Side-chain replacements in a minibinder against YknY

An arginine, one of two in succession, marked the edge of the binding site on YknY, a putative ABC transporter ATP-binding protein from Bacillales. Beside this charged pair lay largely hydrophobic strands, which an 82-residue minibinder covered with two helices and an extended N-terminal segment. All structures and binding effects described here were predicted by computation, and none was measured.

Target sequence: MRELSDEKKAYLRNRHIGFVFQSFFLLPRLTAAENVELPLIYRGMDARSRKTRAAEALDRVGLSDREKHLPGELSGGQRQRVAIARALVNSPKLVLADEPTGNLDTATGTEIMEILKDLNGRGTTVVLITHEKEIADFARRTLLIRDGRIICQ

Starting binder sequence: GEYEFFGEFELVAEPNFNKEKTLDIVEKSLKELEKEGMNELIRRVMKVLGLVIVQLKEEDPNNKKLIKKAEKVFKKYKKYLQ

Modelled complex:
């Protein structure tokens, strides 16, 4: 429980890796735009610039019309889109997506995976961790990890 | 707690460049996370490092300097996987 709170802060400060989690880890008292702004605040960006970049990131995930919504007002798929926008707002070269569709139905999960695939197509390395074979098939390369060991396919 | 699949979407234009840059990113991130005591995130980033090592050995086996560098970083942080 405490480790999750501390991890929220650490992943927001990391400039090298964007993190996408199964449980979203959005701050419930911040709007979608404010959640997306968090990595830019830790970077020391001025308010006008970070609001512009947050809006652009939300537009890239199809949420321009939800900027002022709180996480509790969003569907699971919309919450994950906010988390992806937050992960990409600092233009990371790598995104780590840990079970990004684990709390989503199949159709919504496919939509999320298409966003991650588009992000990868634009030059960002996306590393996906999943137990779902159908979701793993979106990846160009798949490795099986079992009990902390890599079992090649 | 079991992970059956681990995947990566590669950059279309720069596949080999991504491995070396990914290693640099991973190493910098591990240093920051260790300083902050974020063990769960360290474990997740270590899985990325494992993937990098496997890709290097399979796709760039002659790049022994980079493989050794990646393995050295892995050895330094592998205590967090246990």
């Amino acid at each position: 429980m405490r480790e999750l709170s501390d991890e929220k802060k650490a992943y927001l400060r990391n400039r090298h890796i964007g993190f996408v989690f199964q449980s979203f880890f959005l701050l419930p008292r911040l709007t979608a735009a404010e959640n997306v702004e968090l990595p830019l605040i830790y970077r020391g960006m001025d308010a006008r610039s970070r609001k512009t970049r947050a809006a652009e990131a939300l537009d890239r995930v199809g949420l321009s019309d939800r900027e002022k919504h709180l996480p509790g007002e969003l569907s699971g798929g919309q919450r994950q889109r906010v988390a992806i926008a937050r992960a990409l707002v600092n233009s990371p070269k790598l995104v780590l997506a840990d079970e990004p569709t684990g709390n989503l139905d199949t159709a919504t999960g496919t939509e999320i995976m298409e966003i991650l695939k588009d992000l990868n197509g634009r030059g960002t390395t996306v590393v996906l961790i999943t137990h779902e074979k159908e979701i793993a098939d979106f990846a160009r390369r798949t490795l099986l990890i079992r009990d902390g060991r890599i079992i090649c396919q | 707690g079991e992970y059956e699949f681990f995947g990566e979407f590669e950059l279309v234009a720069e596949p080999n460049f991504n491995k070396e840059k990914t290693l640099d990113i991973v190493e910098k991130s591990l240093k920051e996370l260790e300083k902050e005591g974020m063990n769960e995130l360290i474990r997740r980033v270590m899985k990325v490092l494992g993937l990098v090592i496997v890709q290097l050995k399979e796709e760039d086996p002659n790049n022994k300097k980079l493989i050794k560098k990646a393995e050295k970083v892995f050895k330094k942080y592998k205590k967090y996987l246990q």

Each step applied replacements to the working design, the best binder up to that point, and was compared with it.

Step 1 combined L11Y and L33F and was superior by the score. Binder Leu33, in the first helix, had only grazed target Ala10, whereas Phe33 lay against target Ala10, Asn14 and Phe19. Binder Tyr11 lost the leucine's contacts with target Gly123 and Thr124 and found no stable partner. Better filling by the phenylalanine was a plausible explanation, although neither replacement was tested alone. Both were kept.

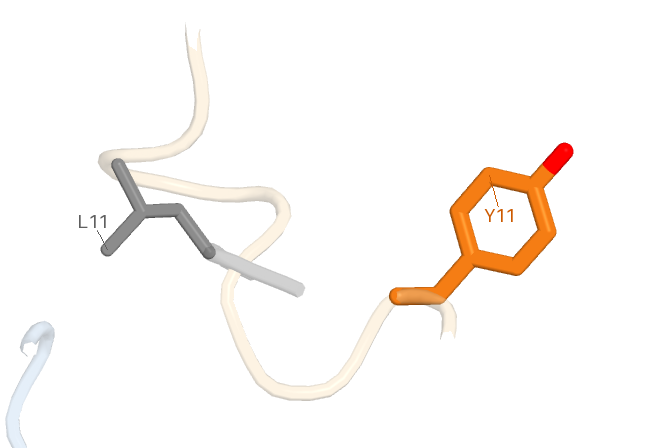
L11Y is shown with the old binder laid onto the new pose, the old side chain gray and the new one orange; target residues, blue in other close-ups, are too distant to be drawn. The close-ups each come from a single predicted structure, whose polar contacts are dashed; the discussion ignores those that don't recur across predictions.

In step 2, V12I and S29D made the design far less likely to bind, by the model. Binder Val12 had rested on target Asn120, and binder Ser29 had hydrogen-bonded to target Asn14. The variant could not be placed reliably, so no new contacts were available to explain the loss, and it was discarded.

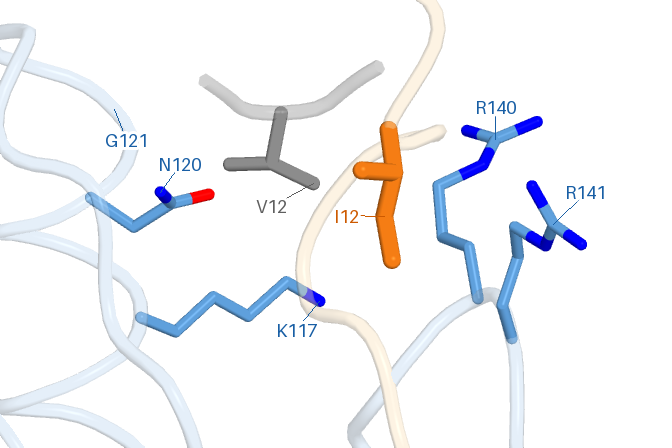
V12I is shown on the earlier design's pose, near target Lys117, Asn120 and Arg140.

Step 3 introduced S29M, R44F and L51Y, proved far inferior by the score and was also dropped. Its binding position was likewise uncertain. Binder Arg44 had formed a salt bridge with target Asp98, which phenylalanine could not preserve. The Ser29 hydrogen bond and the fit of binder Leu51 against target Val127 and Leu143 were also at stake, so the cause remained unresolved.

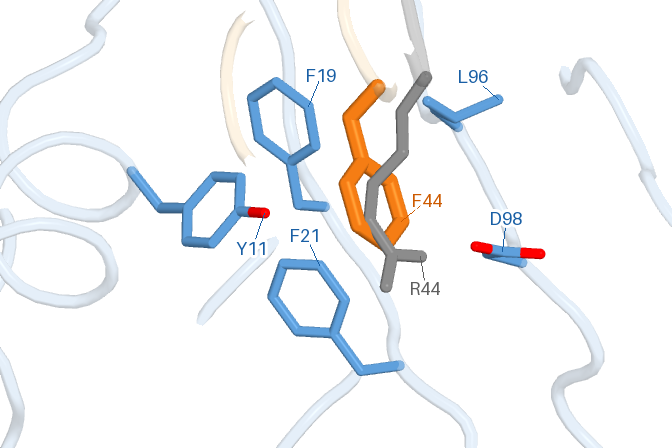
R44F is shown with target Tyr11, Phe19, Phe21, Leu96 and Asp98.

With G7P, P15F and E58Q, step 4 gave a design far more likely to bind, by the model. Binder Pro15 had lacked a stable contact. In a shifted pose, Phe15 entered the pocket of target Met113, Lys117, Asn120, Val126, Phe138 and Ala139, and formed a backbone hydrogen bond with Val126. Binder Phe9, which had filled this pocket in the starting design, now met target Leu144, while binder Tyr11 gained target Glu132 and Thr142.

Binder Pro7 only brushed target Ile145, and Gln58 exchanged a salt bridge with target Arg141 for a hydrogen bond. The new aromatic anchor may have aligned the binder's strand more favorably, but its contribution was not isolated. All three replacements entered the working design.

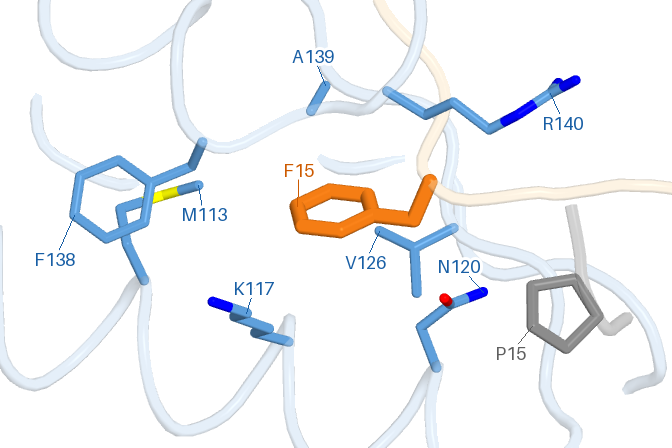
P15F is shown with the old binder laid onto the new pose, among target Met113, Lys117, Asn120, Val126 and Phe138.

Step 5, E2R with E32W, was inferior by the score. Binder position 2 had no lasting contact in either form. Binder Glu32 had hydrogen-bonded to target Asn14 and His16, whereas tryptophan merely lay against target Arg13 and Asn14, and binder Phe33 lost target Ala10. Added bulk appeared a poor substitute for those polar bonds, and the pair was rejected.

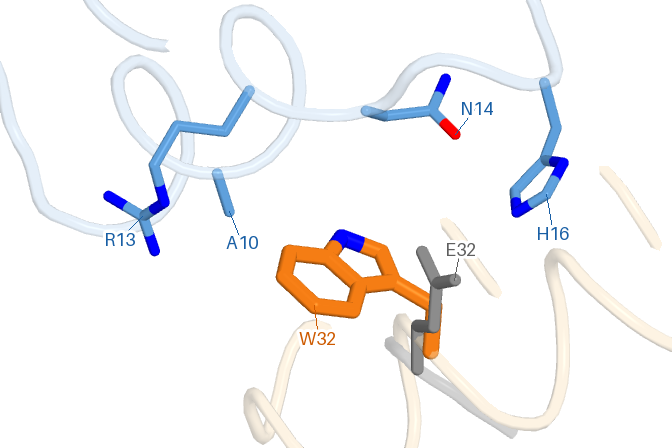
E32W is shown beside target Ala10, Arg13, Asn14 and His16.

E32K and Q58W, in step 6, left the design far less likely to bind, by the model. Binder Lys32 scarcely reached target Arg13, a residue of like charge, and Trp58 traded the hydrogen bond to target Arg141 for contact with target Gln153. Helix contacts with target His16, Ile17 and Phe19 also disappeared. Losing hydrogen bonds at both positions probably contributed, and neither replacement was kept.

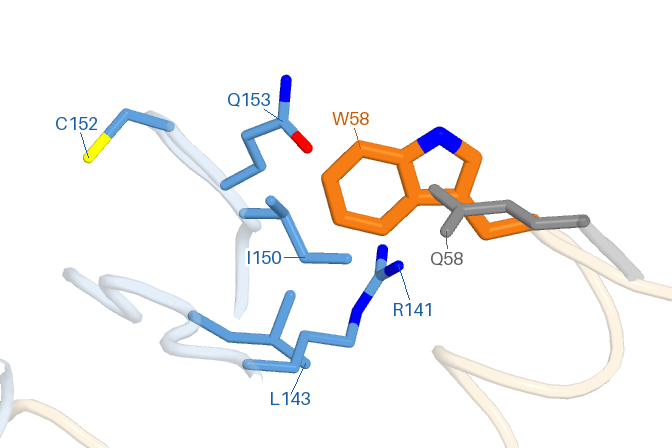
Q58W is shown with target Arg141, Leu143, Ile150 and Gln153.

Step 7 tested Y11L and F15M, and the result was inferior by the score. Both positions retained their backbone hydrogen bonds, but binder Leu11 no longer reached target His131 or Glu132, and binder Met15 missed target Met113 and Lys117. The aliphatic side chains seemed to fill these sites less completely than the rings, which stayed in the working design.

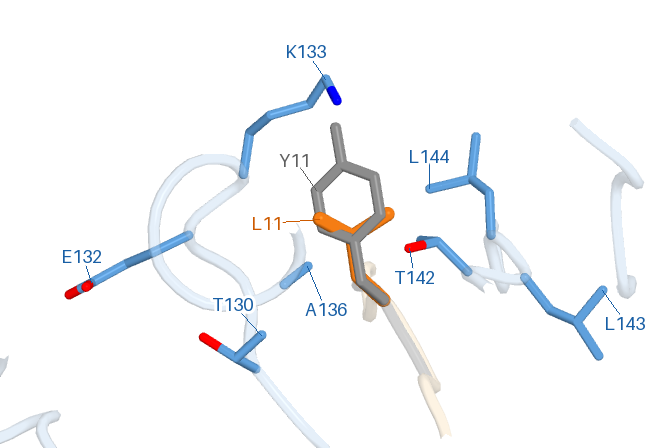
Y11L is shown among target Thr130, Glu132, Lys133, Ala136, Thr142 and Leu144.

Step 8 combined F9Y with Y11L and F15M and was again less likely to bind than the working design, by the model. Binder Tyr9 made only glancing contacts where phenylalanine had rested on target Leu144. Binder Leu11 was similarly loose, and Met15 held only a hydrogen bond from its backbone to target Asn120. Tyrosine at position 9 apparently could not compensate for the two missing rings, and the variant was set aside.

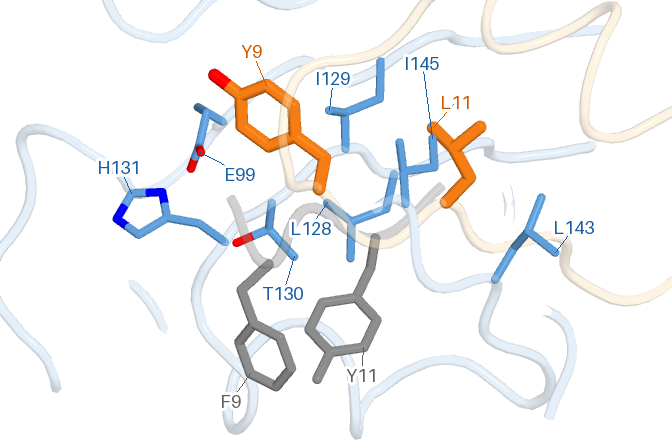
Y11L and F9Y are shown with the old binder laid onto the new pose, near target Ile129, Thr130, His131 and Ile145.

The F9I and Y11I variant of step 9 was far inferior by the score. The pose moved, leaving binder Ile9 grazing target Leu128 and binder Ile11 grazing target Val126 and Val127. Backbone hydrogen bonds to target Thr130, Leu143 and Ile145 were lost. Although isoleucine generally suits strands, its branched shape may have been unable to hold this alignment. The pair was not retained.

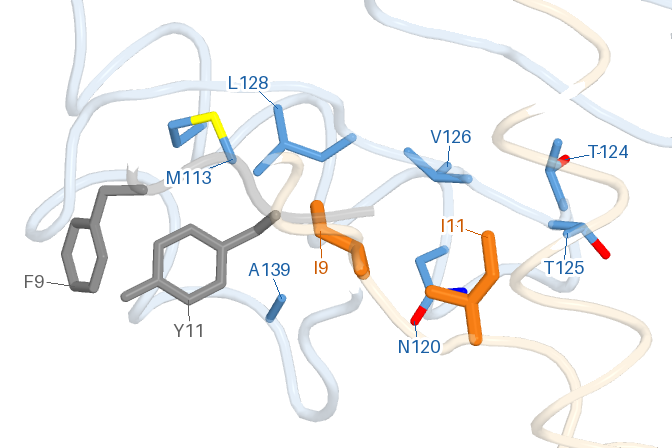
Y11I and F9I are shown with the old binder laid onto the new pose, near target Thr125, Val126 and Leu128.

After E10M and E14W in step 10, the design was far less likely to bind, by the model, and was abandoned. No dependable pose emerged. Binder Glu10 had touched target Ile129, while binder Glu14 had paired with the backbone of target Arg140 and Arg141 and formed a salt bridge with Arg140. Placing a bulky neutral ring beside these arginines was one possible cause.

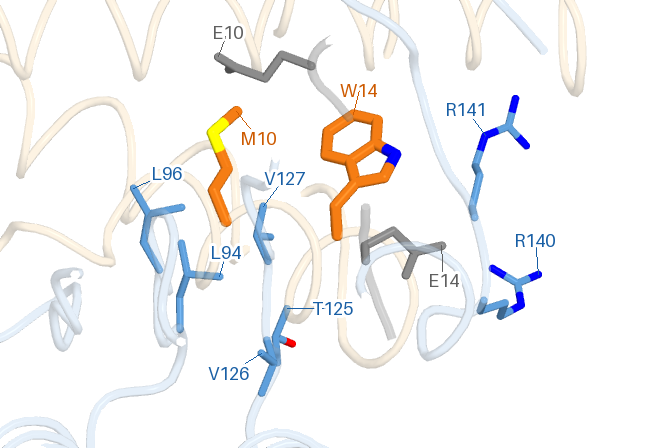
E14W and E10M are shown on the earlier design's pose, with target Leu96, Val127, Arg140 and Arg141.

Step 11 brought F9D and N16G, which together were superior by the score. Binder Asp9 exchanged the ring's contact with target Leu144 for a salt bridge with target Arg146 and a hydrogen bond to the backbone of target Asp147, despite that residue's like charge. Binder Gly16 gave up the asparagine's contact with target Arg140 and hydrogen-bonded through its backbone to target Asn120. Either new polar link could have helped, and both replacements were carried forward.

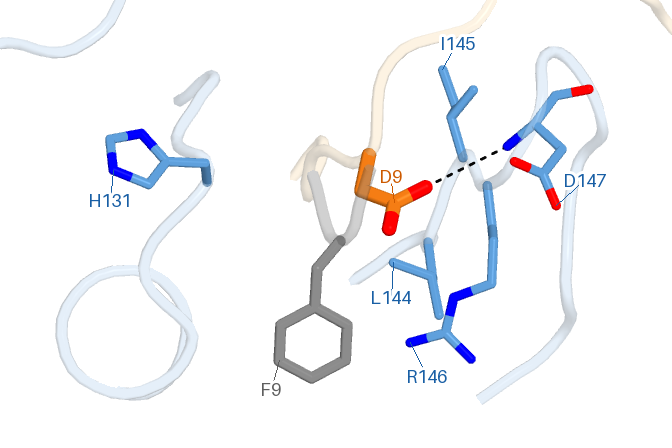
F9D is shown near target Leu144, Arg146 and Asp147.

By the model, F17M and Q55F in step 12 made the design more likely to bind. Binder Met17 only skimmed target Thr125, where phenylalanine had contacted both Thr125 and Val127. Binder Phe55 lay against target Arg141 as glutamine had, possibly benefiting from the attraction between a ring and a cation. Elsewhere, binder Asp9, Lys47 and Leu51 gained target Leu144, Ile145 and Val127, respectively, and Asp9 left target Asp147. The two replacements were adopted with their contributions unseparated.

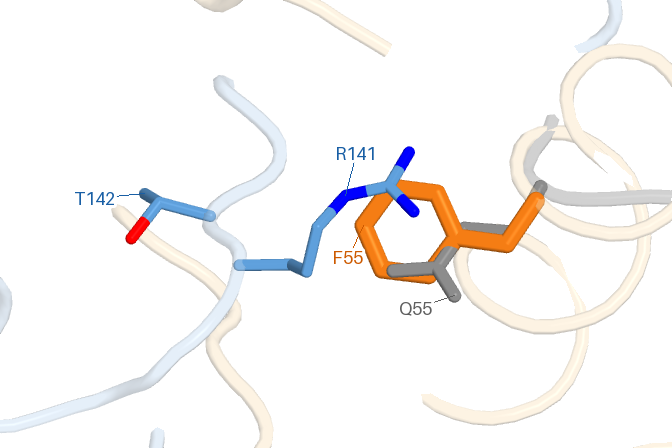
Q55F is shown beside target Arg141 and Thr142.

Step 13 paired L41M with G50L and was far inferior by the score. Binder Met41 kept target Tyr11 but moved from target Ala10 and Phe19 to Phe21 and Phe25. Binder Gly50 had lightly touched target Leu143 and Ile150, yet leucine made no stable contact there. The added bulk may have disturbed the seating of the second helix, though the contacts did not establish this. Both replacements were dropped.

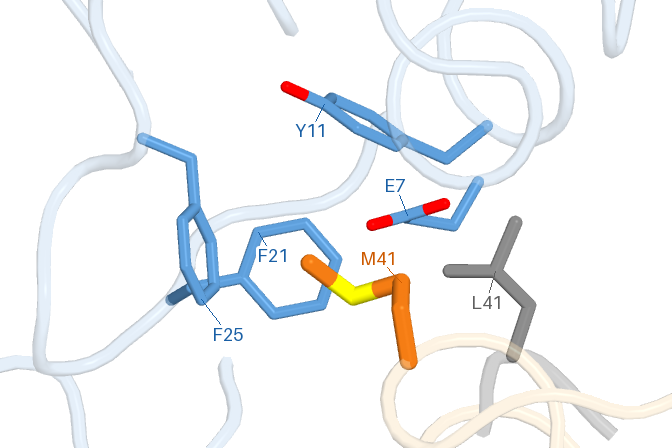
L41M is shown with the old binder laid onto the new pose, near target Tyr11, Phe21 and Phe25.

In step 14, F5L and E10Y yielded a design less likely to bind, by the model. Binder Leu5 brushed target Gly148, where phenylalanine had had no stable partner. Binder Tyr10 removed a negative charge near target Asp98 and added packing against target Ile145, but binder Lys47 lost Ile145 and Asp9 lost target Leu144. These losses may have outweighed the local gain, and the working design stood.

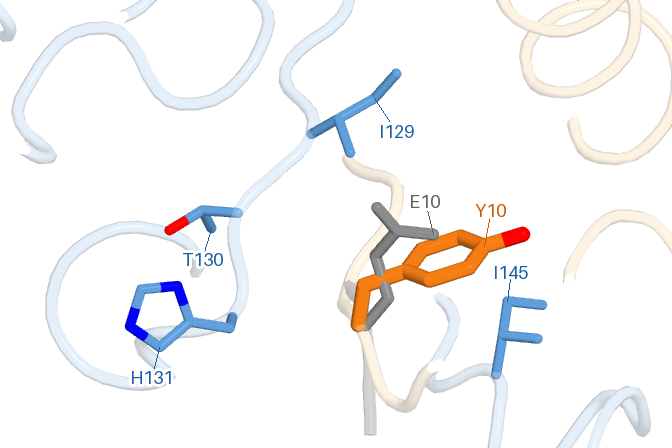
E10Y is shown with target Ile129, Thr130, His131 and Ile145.

Step 15, K19Y with L41M, was about level by the score and was not adopted. Binder Tyr19 just reached target Arg141, whereas lysine had been free of the target. Binder Met41 contacted target Phe19 and Phe21, giving up Ala10 and Tyr11. The apparent tolerance of methionine pointed toward G50L as the greater liability in step 13, without proving it.

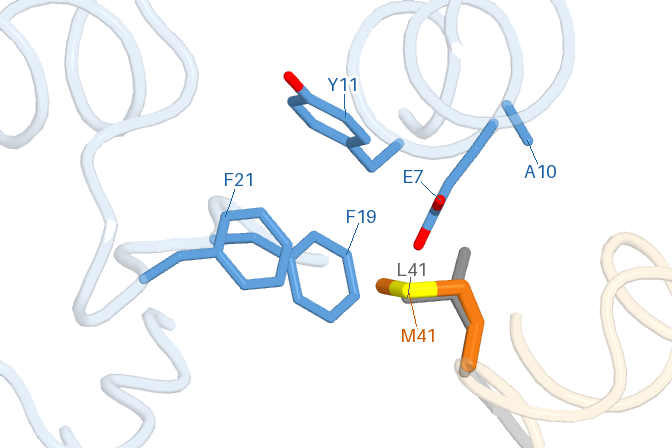
L41M is shown among target Ala10, Tyr11, Phe19 and Phe21.

E10Y and Y11K, in step 16, were far inferior by the score and were rejected. Binder Tyr10 behaved as in step 14. Binder Lys11 kept the backbone bond to target Thr130 but lost the ring's packing on target Thr130, His131 and Glu132, and brought a positive charge toward target Lys133. The steeper decline was consistent with a preference for tyrosine at position 11.

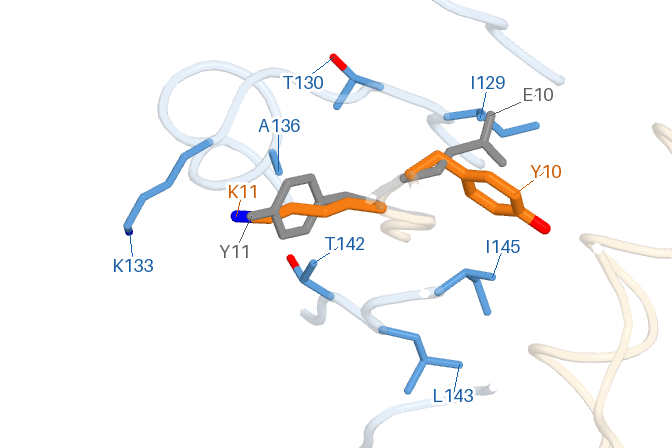
Y11K and E10Y are shown with target Ile129, Thr130, Lys133, Thr142 and Ile145.

Step 17 applied E10A and V48H, leaving the design far less likely to bind, by the model. Binder Ala10 retained its backbone bond to target Ile145 but lost target Ile129, and binder Tyr11 lost some packing. Binder His48 met target Leu96 and Val127, as valine had, and also Ile129. A polar ring on this hydrophobic patch may have been costly, as may the shortening at position 10. Neither was kept.

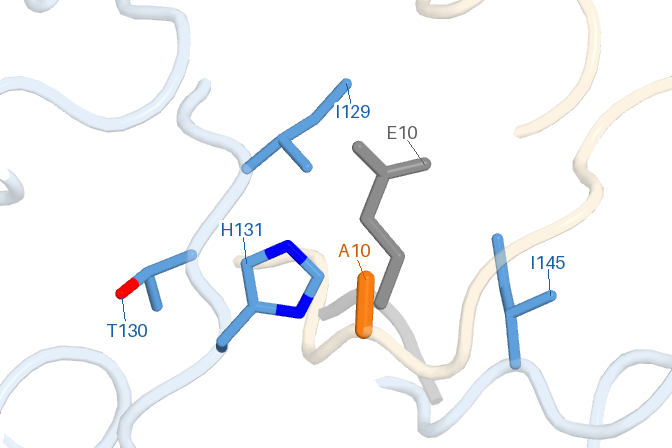
E10A is shown beside target Ile129, Thr130, His131 and Ile145.

The V12N and K57E variant of step 18 was inferior by the score and was discarded. Binder Asn12 preserved the backbone bond to target Leu143 but lost the valine's contact with target Ile145. Binder position 57 had no stable target contact before or after, so lost hydrophobic packing was the more direct, though unproven, explanation.

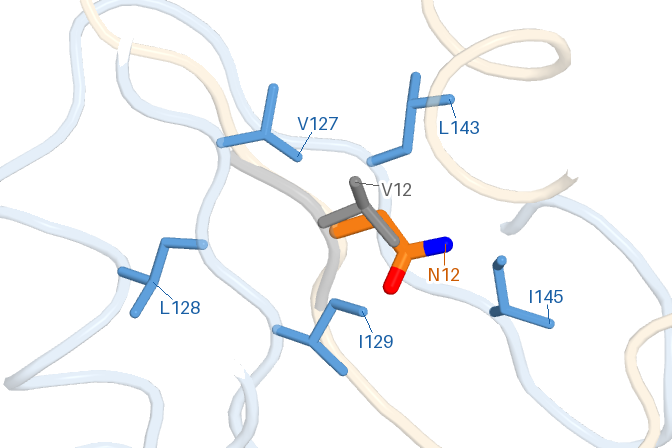
V12N is shown among target Val127, Ile129, Leu143 and Ile145.

The best design overall was that of step 12, carrying G7P, F9D, L11Y, P15F, N16G, F17M, L33F, Q55F and E58Q. It was far more likely to bind than the starting design, by the model, and its interface was predicted with confidence.

Final binder sequence: GEYEFFPEDEYVAEFGMNKEKTLDIVEKSLKEFEKEGMNELIRRVMKVLGLVIVFLKQEDPNNKKLIKKAEKVFKKYKKYLQ

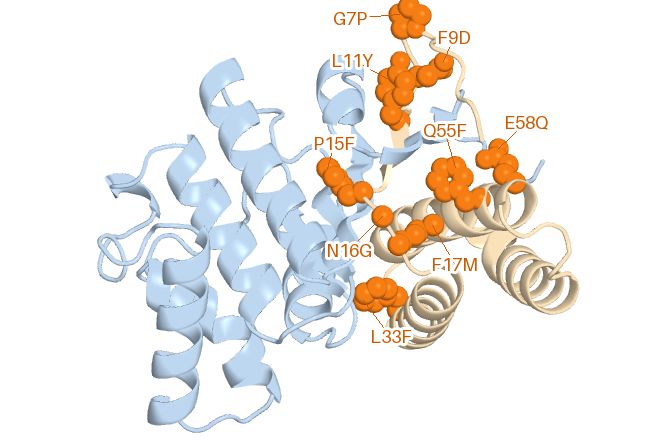
The whole final complex is shown with the target pale blue, the binder pale orange and the side chains that differ from the start as orange spheres.

The predictions favored a binder whose residues 10 to 15 paired through the backbone with the target's strands and carried two aromatic anchors. Tyr11 lay between target Thr130, Lys133 and Leu144, and Phe15 filled the pocket around target Met113 and Phe138. Alongside them, the favored design kept Glu10 on target Ile129, hydrophobic Val12 on target Ile145 and acidic Glu14 at the arginine pair. On the helices, nonpolar Phe33, Leu41, Val48 and Leu51 covered the surface from target Phe19 to Leu143. Polar partners bordered them, with binder Glu32 at target Asn14 and His16, Arg44 at target Asp98, and Gln58 and Glu59 at target Arg141, against which binder Phe55 also rested.

The predictions disfavored variants that removed the anchor rings, placed polar side chains at binder positions 12 or 48, enlarged Gly50, or replaced Glu10, Glu14, Ser29, Glu32 or Arg44. Because replacements were always made in groups, each of these single-position preferences remained an inference.